# Reading a minibinder's interface with UPF0102 protein A2Z18_04370

A cysteine on one strand of the target lies against the starting binder's only tryptophan, in a pocket bordered by a helix, an acidic loop and the end of the chain. The target is the bacterial UPF0102 protein A2Z18_04370, or possibly one domain of it, and the binder has 66 residues. All structures and outcomes here come from prediction, not measurement.

Target sequence: MAAASELGKRGYRIIGSNYRCRSGEIDLIARDGDTLVFVEVRCKRTADYGTPAESITQAKQQKLAATAQHYLIEHGLEDVDCRFDVAEVSPANGGLAVHVIRDAFSV

Starting binder: MNEKEKEKLSKEFKEYLEKEYKKLGYKANFDELQKIYLKFVEENDLDPKQKKLLWKAYVKFLKKIQ

Computed backbone of the complex, before any changes:
Amino acid sequence: MAAASELGKRGYRIIGSNYRCRSGEIDLIARDGDTLVFVEVRCKRTADYGTPAESITQAKQQKLAATAQHYLIEHGLEDVDCRFDVAEVSPANGGLAVHVIRDAFSV
Amino acid sequence: MNEKEKEKLSKEFKEYLEKEYKKLGYKANFDELQKIYLKFVEENDLDPKQKKLLWKAYVKFLKKIQ
């Protein structure tokens, strides 16, 4: 909810959530203009001020890509530009902070 | 990357996919095909722009062979 709300404030249009297939799962699927965005939502263990989560592991990236391709084929969206974003949710004063890393990795 | 280089890379990749798919007898699941895709990416040391270009072509290929 916090990540979806923050993405909405940033102009993303959420079109799906918790998409699952044999290859894995994707937390959020959104449109950012004409771009289809697959979003991984992560919780930080601590409220680090430094760099956002350094990277999604290569294995996780490959699972996300495989899952995204199932989605694209299922919905006839194979010709649409895509990207992968990360939304990091962390503790903040009295609530949650969401940091969005656009175009976090490519496959 | 100029448009000629993009077209050459796309053509090389599509020919590679067809060749590998043929070796599998035109029967492969997405896990097998993903390994073939990732091998090409790694062996050609593709940068992020090249990867985005080819991943789109790869998804189109997957749709076509379904």

Each round edits the current lead, the best binder so far, and is judged against it. The binder makes contact mainly through its second helix (positions 30 to 38) and its third (48 to 63).

## The acidic loop and the pocket

Problem 1. If I introduce K56→G, Y58→F and K63→R, does predicted binding go down?

Solution. Yes, it drops steeply, and no reliable complex emerges. In the starting design, K56 forms a salt bridge with target D81 and hydrogen bonds to the backbone of target D79. Glycine can do neither and tends to loosen helices. It is a likelier culprit than the conservative swaps beside target Q69 and I73, though none is tested alone.

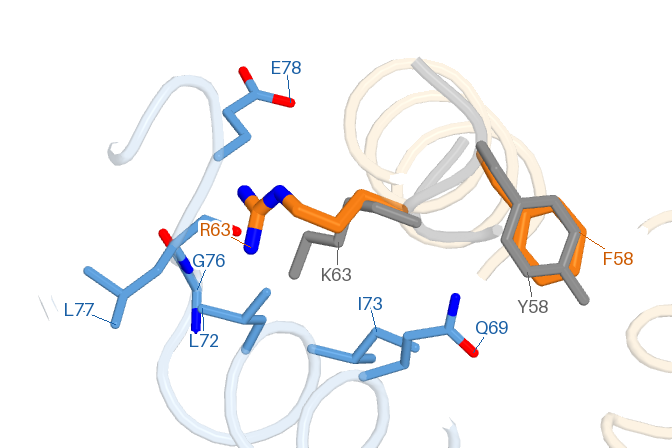
Y58→F and K63→R near target Q69, I73 and E78, with old side chains gray, new ones orange and target residues blue. Throughout, dashed lines are the polar contacts of just the one model drawn; the discussion ignores those that don't recur across predictions.

Problem 2. Will D31→P, W55→Y and K60→F let the binder engage the target more strongly in the model?

Solution. No, far less strongly. Salt bridges from D31 to target R22 and from K60 to target D79 both vanish. Y55 hydrogen bonds to the backbone of target A65 and Q69, but gives up the tryptophan's packing on target A68 and F84. Any of these losses could contribute.

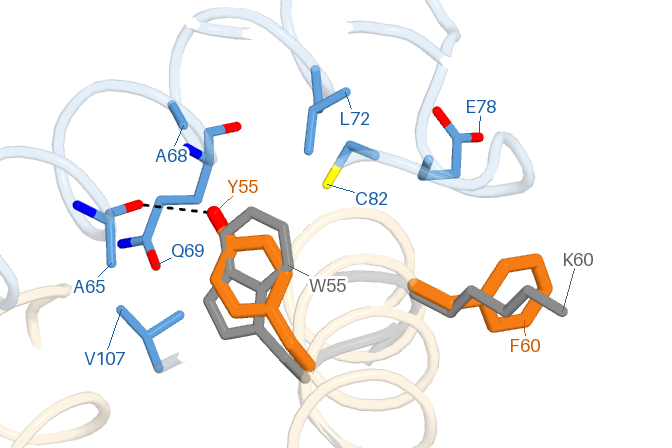
W55→Y and K60→F with target A65, Q69, L72, E78 and C82.

Problem 3. Does combining Y37→R, L38→A, K56→S and L62→R improve predicted binding?

Solution. No, it makes binding much worse, leaving the binder's placement uncertain. The edits replace the tyrosine that holds target V107, the leucines resting on target Q62 and I73, and the lysine facing the acidic loop. Blame cannot be divided among them.

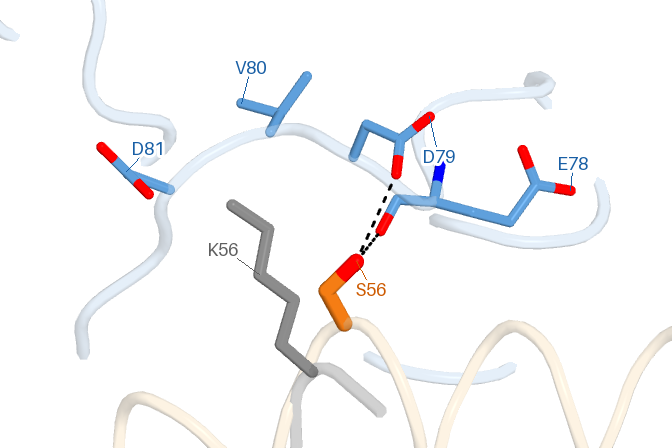
K56→S beside target E78, D79, V80 and D81.

Problem 4. Is predicted binding diminished in the K60→R variant?

Solution. Yes, diminished. Arginine keeps the salt bridge to target D79 but stops packing against that residue. Elsewhere, Y58 settles on target Q69, while W55 loses target V107 and L62 loses target Q69. With the charge unchanged, a small shift in fit may be the cost in this setting.

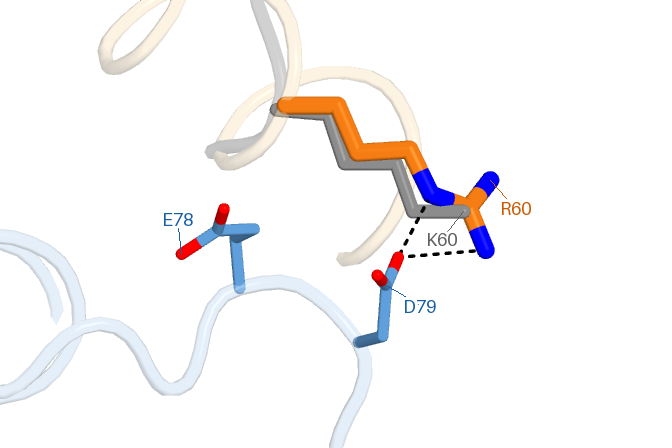
K60→R beside target E78 and D79.

Problem 5. Is predicted binding lower or higher after F30→P, K52→N, L62→P and K63→R?

Solution. Much lower, with no dependable docking. F30 and L62 cover target I73 in the current lead, and K52 pairs with target D103. Besides removing those side chains, the edits put proline, which lacks a backbone NH, into both contacting helices and may distort them.

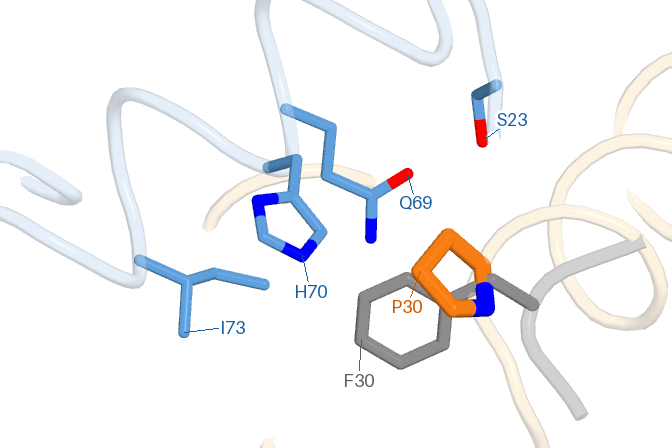
F30→P near target S23, Q69, H70 and I73.

Problem 6. If I introduce K56→D alone, does predicted binding go down?

Solution. Yes, it drops sharply, and the model cannot settle on a complex. A long, positive side chain that touches target D79 and D81 becomes short and negative. Repulsion probably adds to the loss of the lysine's bonds. Because the edit stands alone, the result belongs to position 56.

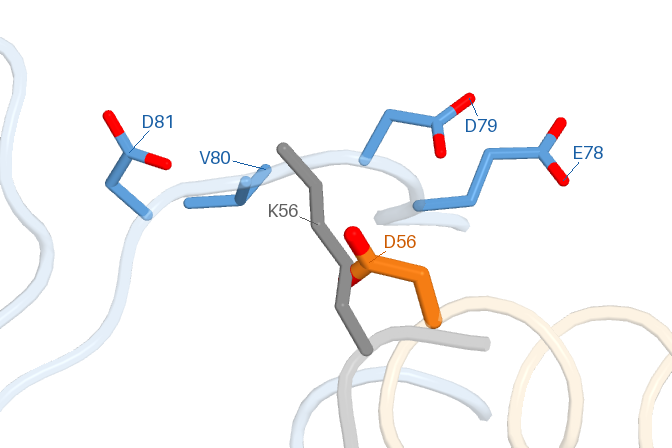
K56→D facing target E78, D79, V80 and D81.

## Around the target's helix

Problem 7. Will V59→N let the binder engage the target more strongly in the model?

Solution. Yes, more strongly. Valine packs on target L72 and E78, whereas asparagine hydrogen bonds to target Q69, an amide meeting an amide. Y58 also gains packing on that glutamine. These gains seem to outweigh the loss of Q34's bond to the target Q62 backbone and K63's contact with target I73. V59→N enters the current lead.

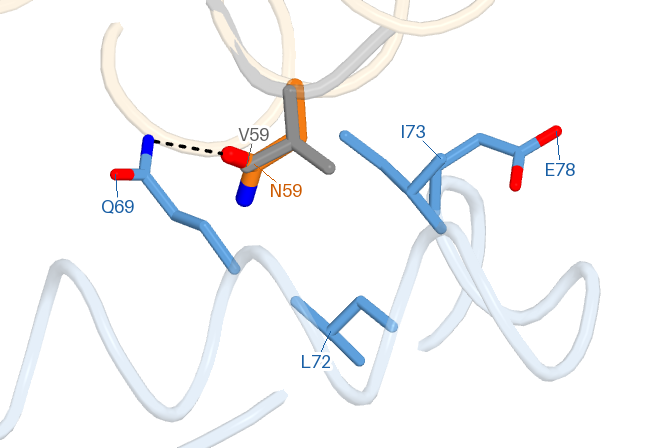
V59→N among target Q69, L72, I73 and E78.

Problem 8. Does combining L38→R, K52→Q and K60→M improve predicted binding?

Solution. No, it is roughly neutral. R38 still rests on target Q62. Q52 trades a salt bridge with target D103 for a hydrogen bond to the target C82 backbone, and M60 packs along target E78 and D79 without lysine's charge. New contacts may offset the lost bridges, but the edits are not kept.

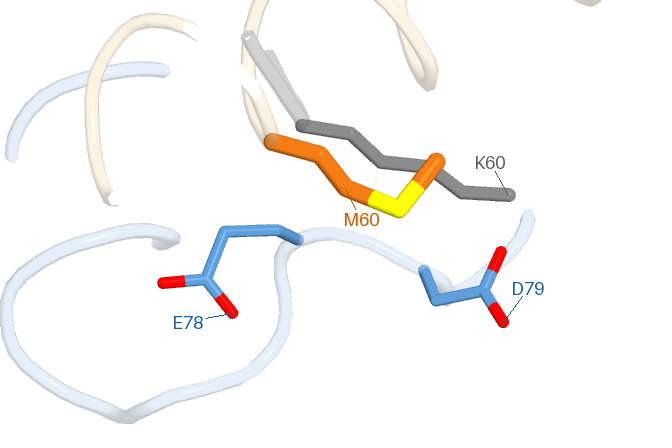
K60→M beside target E78 and D79.

Problem 9. Is predicted binding diminished in the variant with F30→M, K51→P, K63→R and Q66→F?

Solution. Yes, greatly, and no trustworthy arrangement is found. F30's ring lies across target A66, Q69 and H70 in the current lead, while K51 holds target S106 and V107. Losing both, with a proline placed in the third helix, may matter more than the edits near the binder's tail.

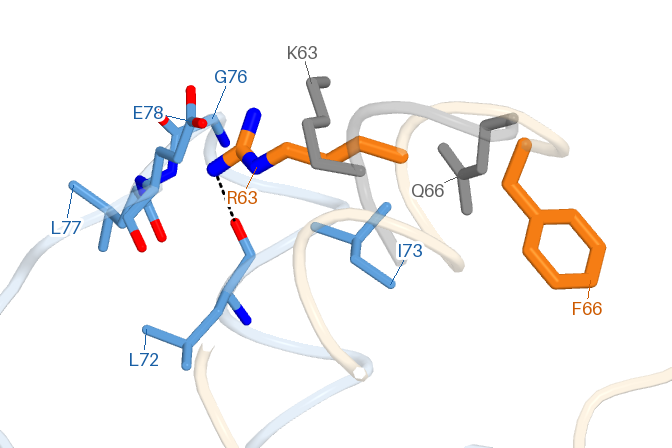
K63→R and Q66→F near target L72, I73, G76 and E78.

Problem 10. Is predicted binding lower or higher after L38→S, V41→L, N59→S and Q66→Y?

Solution. Lower. S59 keeps the hydrogen bond to target Q69, S38 still touches target Q62, L41 only grazes target V107, and Y66 gains packing on target I73. The likelier trouble is indirect, since the unedited K56 and K60 both lose contacts with target D79.

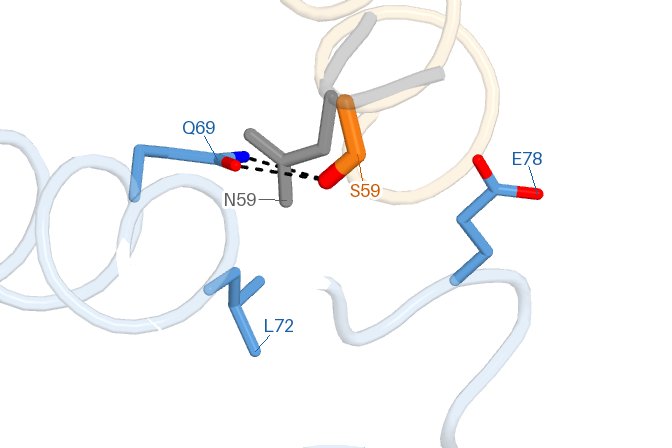
N59→S with target Q69, L72 and E78.

## The pocket and its charged borders

Problem 11. If I introduce Q34→V, W55→M, K56→Y and K60→N, does predicted binding go down?

Solution. Yes, it drops heavily, and the docking becomes unreliable. The pocket loses its aromatic ring, target D79 loses both partner lysines, and Q34's hydrogen bond to target Q69 is no longer possible. Several supports go at once, so no single edit explains the fall.

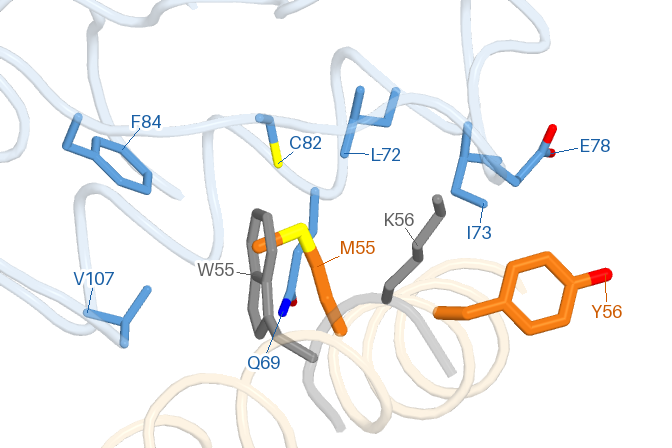
W55→M and K56→Y with target Q69, L72, E78, C82 and F84.

Problem 12. Will K52→L, K56→H and Y58→N let the binder engage the target more strongly in the model?

Solution. No, far less strongly. H56 touches target D79 and bonds to the target V80 backbone, but makes no salt bridge with target D81. L52 packs on that aspartate instead of pairing with target D103, and N58 leaves target Q69. Mostly neutral histidine appears to be a poor stand-in for lysine, though the other edits may share the blame.

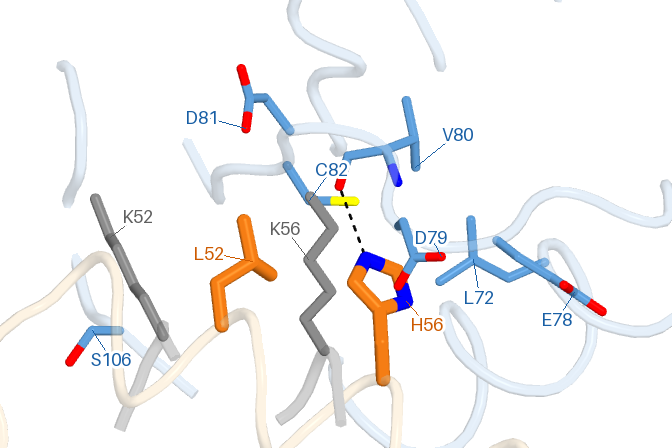
K52→L and K56→H near target D79, V80, D81 and C82.

Problem 13. Does combining Q34→E, K56→L and L62→I improve predicted binding?

Solution. No, it makes binding far worse, with no convincing complex. Leucine cannot pair with the target's aspartates as K56 does, which fits the earlier losses whenever that lysine goes. The new charge beside target Q69 and the branched side chain over target I73 cannot be judged separately.

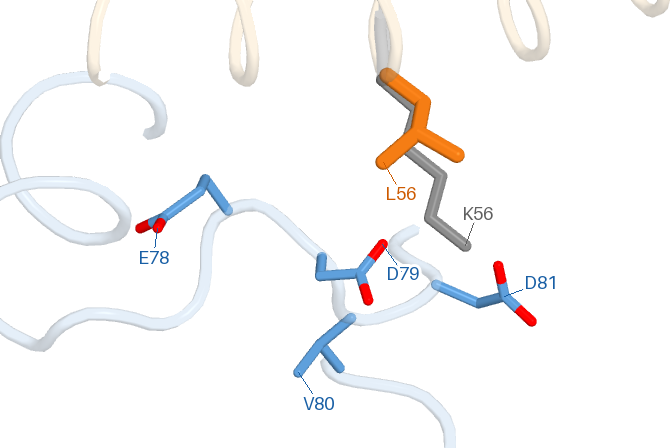
K56→L, laid onto the earlier design's pose, beside target E78, D79, V80 and D81.

Problem 14. Is predicted binding diminished in the variant with L38→A, K60→P and K63→Q?

Solution. Yes, severely, and the binder finds no definite position. Alanine shortens the side chain resting on target Q62, and the lysines meeting target D79 and E78 both disappear. Proline may also kink the third helix where it passes the acidic loop.

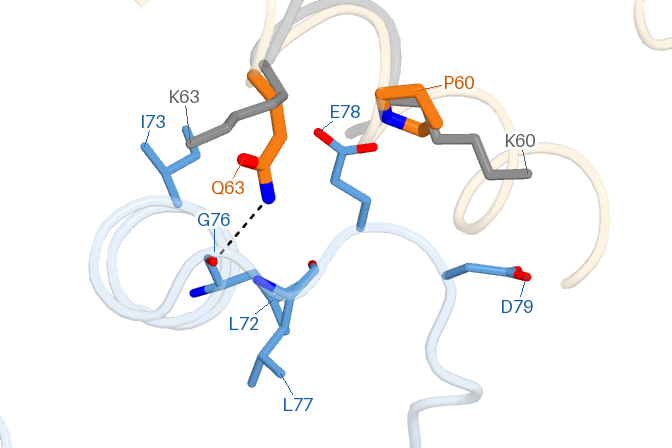
K60→P and K63→Q near target I73, E78 and D79.

Problem 15. Is predicted binding lower or higher after P48→K, W55→F and K64→R?

Solution. Higher. Proline at 48 only brushes target S106, whereas lysine reaches target D103 with a salt bridge and a backbone hydrogen bond. F55 keeps target A65, Q69, C82 and F84 but gives up A68, L72 and V107. Position 64 makes no lasting contact either way. The new charge pair is a plausible source of the gain, though it is not isolated. All three edits join the current lead.

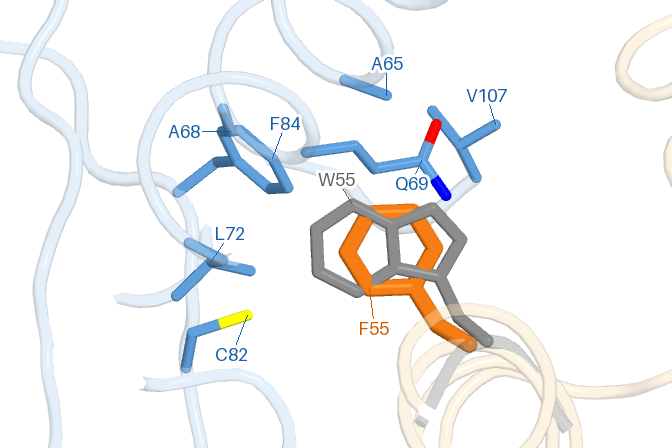
W55→F among target A65, Q69, L72, C82 and F84.

## Where the target's helix meets its loop

Problem 16. If I introduce N2→T, K60→R and L62→R, does predicted binding go down?

Solution. Yes, it drops. Position 2 stays clear of the target, and R62 packs on target Q69 as well as I73. R60 again bridges to target D79 without packing on it, while K56 loses a salt bridge there and F55 loses target Q69. These weakened neighbours may account for the decline.

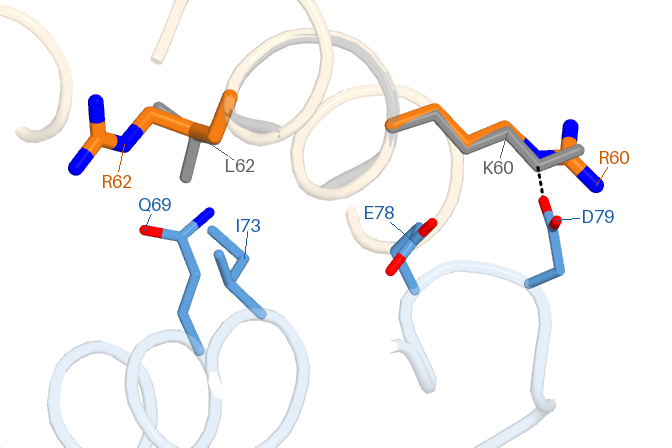
K60→R and L62→R with target Q69, I73, E78 and D79.

Problem 17. Will Q34→F, Y58→L, K60→R and K63→M let the binder engage the target more strongly in the model?

Solution. Yes, more strongly. F34 swaps a bond to the target Q62 backbone for packing on target A65 and A66, whose small side chains leave room for a ring. M63 moves from target E78 onto I73 and G76, L58 stays on target Q69, and R60 bridges to target D79. N59 trades its hydrogen bond for packing on target L72, and K56 loses its bonds to target D79.

Since K60→R hurts when tried alone, the added nonpolar coverage is the likelier benefit. All four edits pass into the current lead.

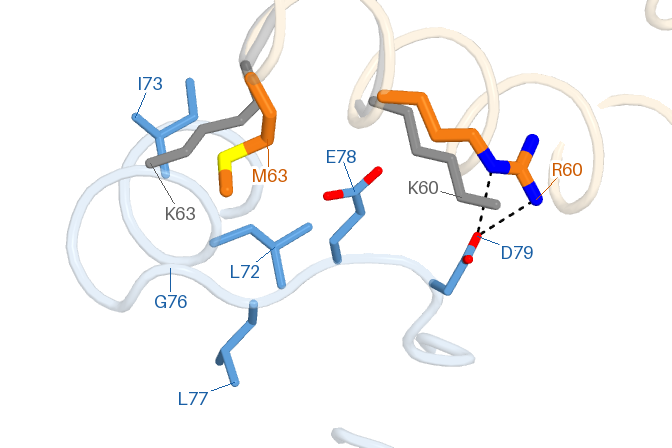
K60→R and K63→M near target I73, G76, E78 and D79.

Problem 18. Does combining K48→W, K52→Y, M63→H and Q66→M improve predicted binding?

Solution. No, it makes binding much worse. W48 packs on target S106, Y52 meets target C82, and H63 spreads over the turn from target L72 to E78, while M66 stays unengaged. However, both salt bridges to target D103 are gone, and the new packing apparently cannot compensate.

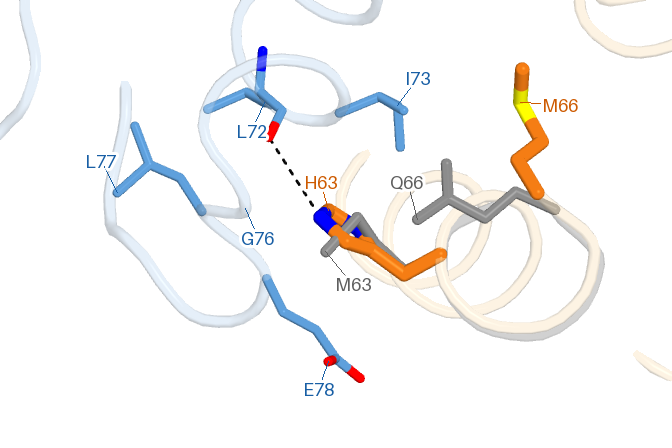
M63→H and Q66→M near target L72, I73, G76, L77 and E78.

## What this target wants

The best design is the one from round 17. It carries Q34→F, P48→K, W55→F, Y58→L, V59→N, K60→R, K63→M and K64→R, and is predicted to bind far better than the start, with a confidently modelled interface.

Its sequence: MNEKEKEKLSKEFKEYLEKEYKKLGYKANFDELFKIYLKFVEENDLDKKQKKLLFKALNRFLMRIQ

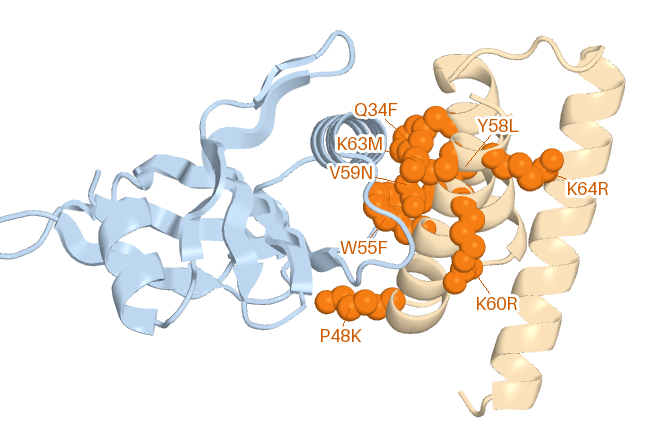
The whole final complex, with the target pale blue, the binder pale orange and side chains that differ from the start as orange spheres.

The predictions favor a largely nonpolar centre. Binder F55 occupies the pocket by target C82 and F84, while F30, F34, L58, L62 and M63 cover the target helix from A65 to I73. At the edges, Y37 and K51 hold the target's tail and L38 rests on target Q62. Asparagine is favored over valine at 59, although its hydrogen bond to target Q69 does not persist.

Around that centre, the predictions favor positive side chains facing the target's acids. The clearest case is K56, opposite target D81, since every variant lacking it fares far worse. Lysines at 48 and 52 pair with target D103, and a positive residue at 60 meets target D79, though arginine is no gain in itself and methionine is tolerated in one combination.

The predictions argue against negative charge at 56, against removing both partners of target D103, and against new prolines in the contacting helices, though the last two are seen only alongside other edits.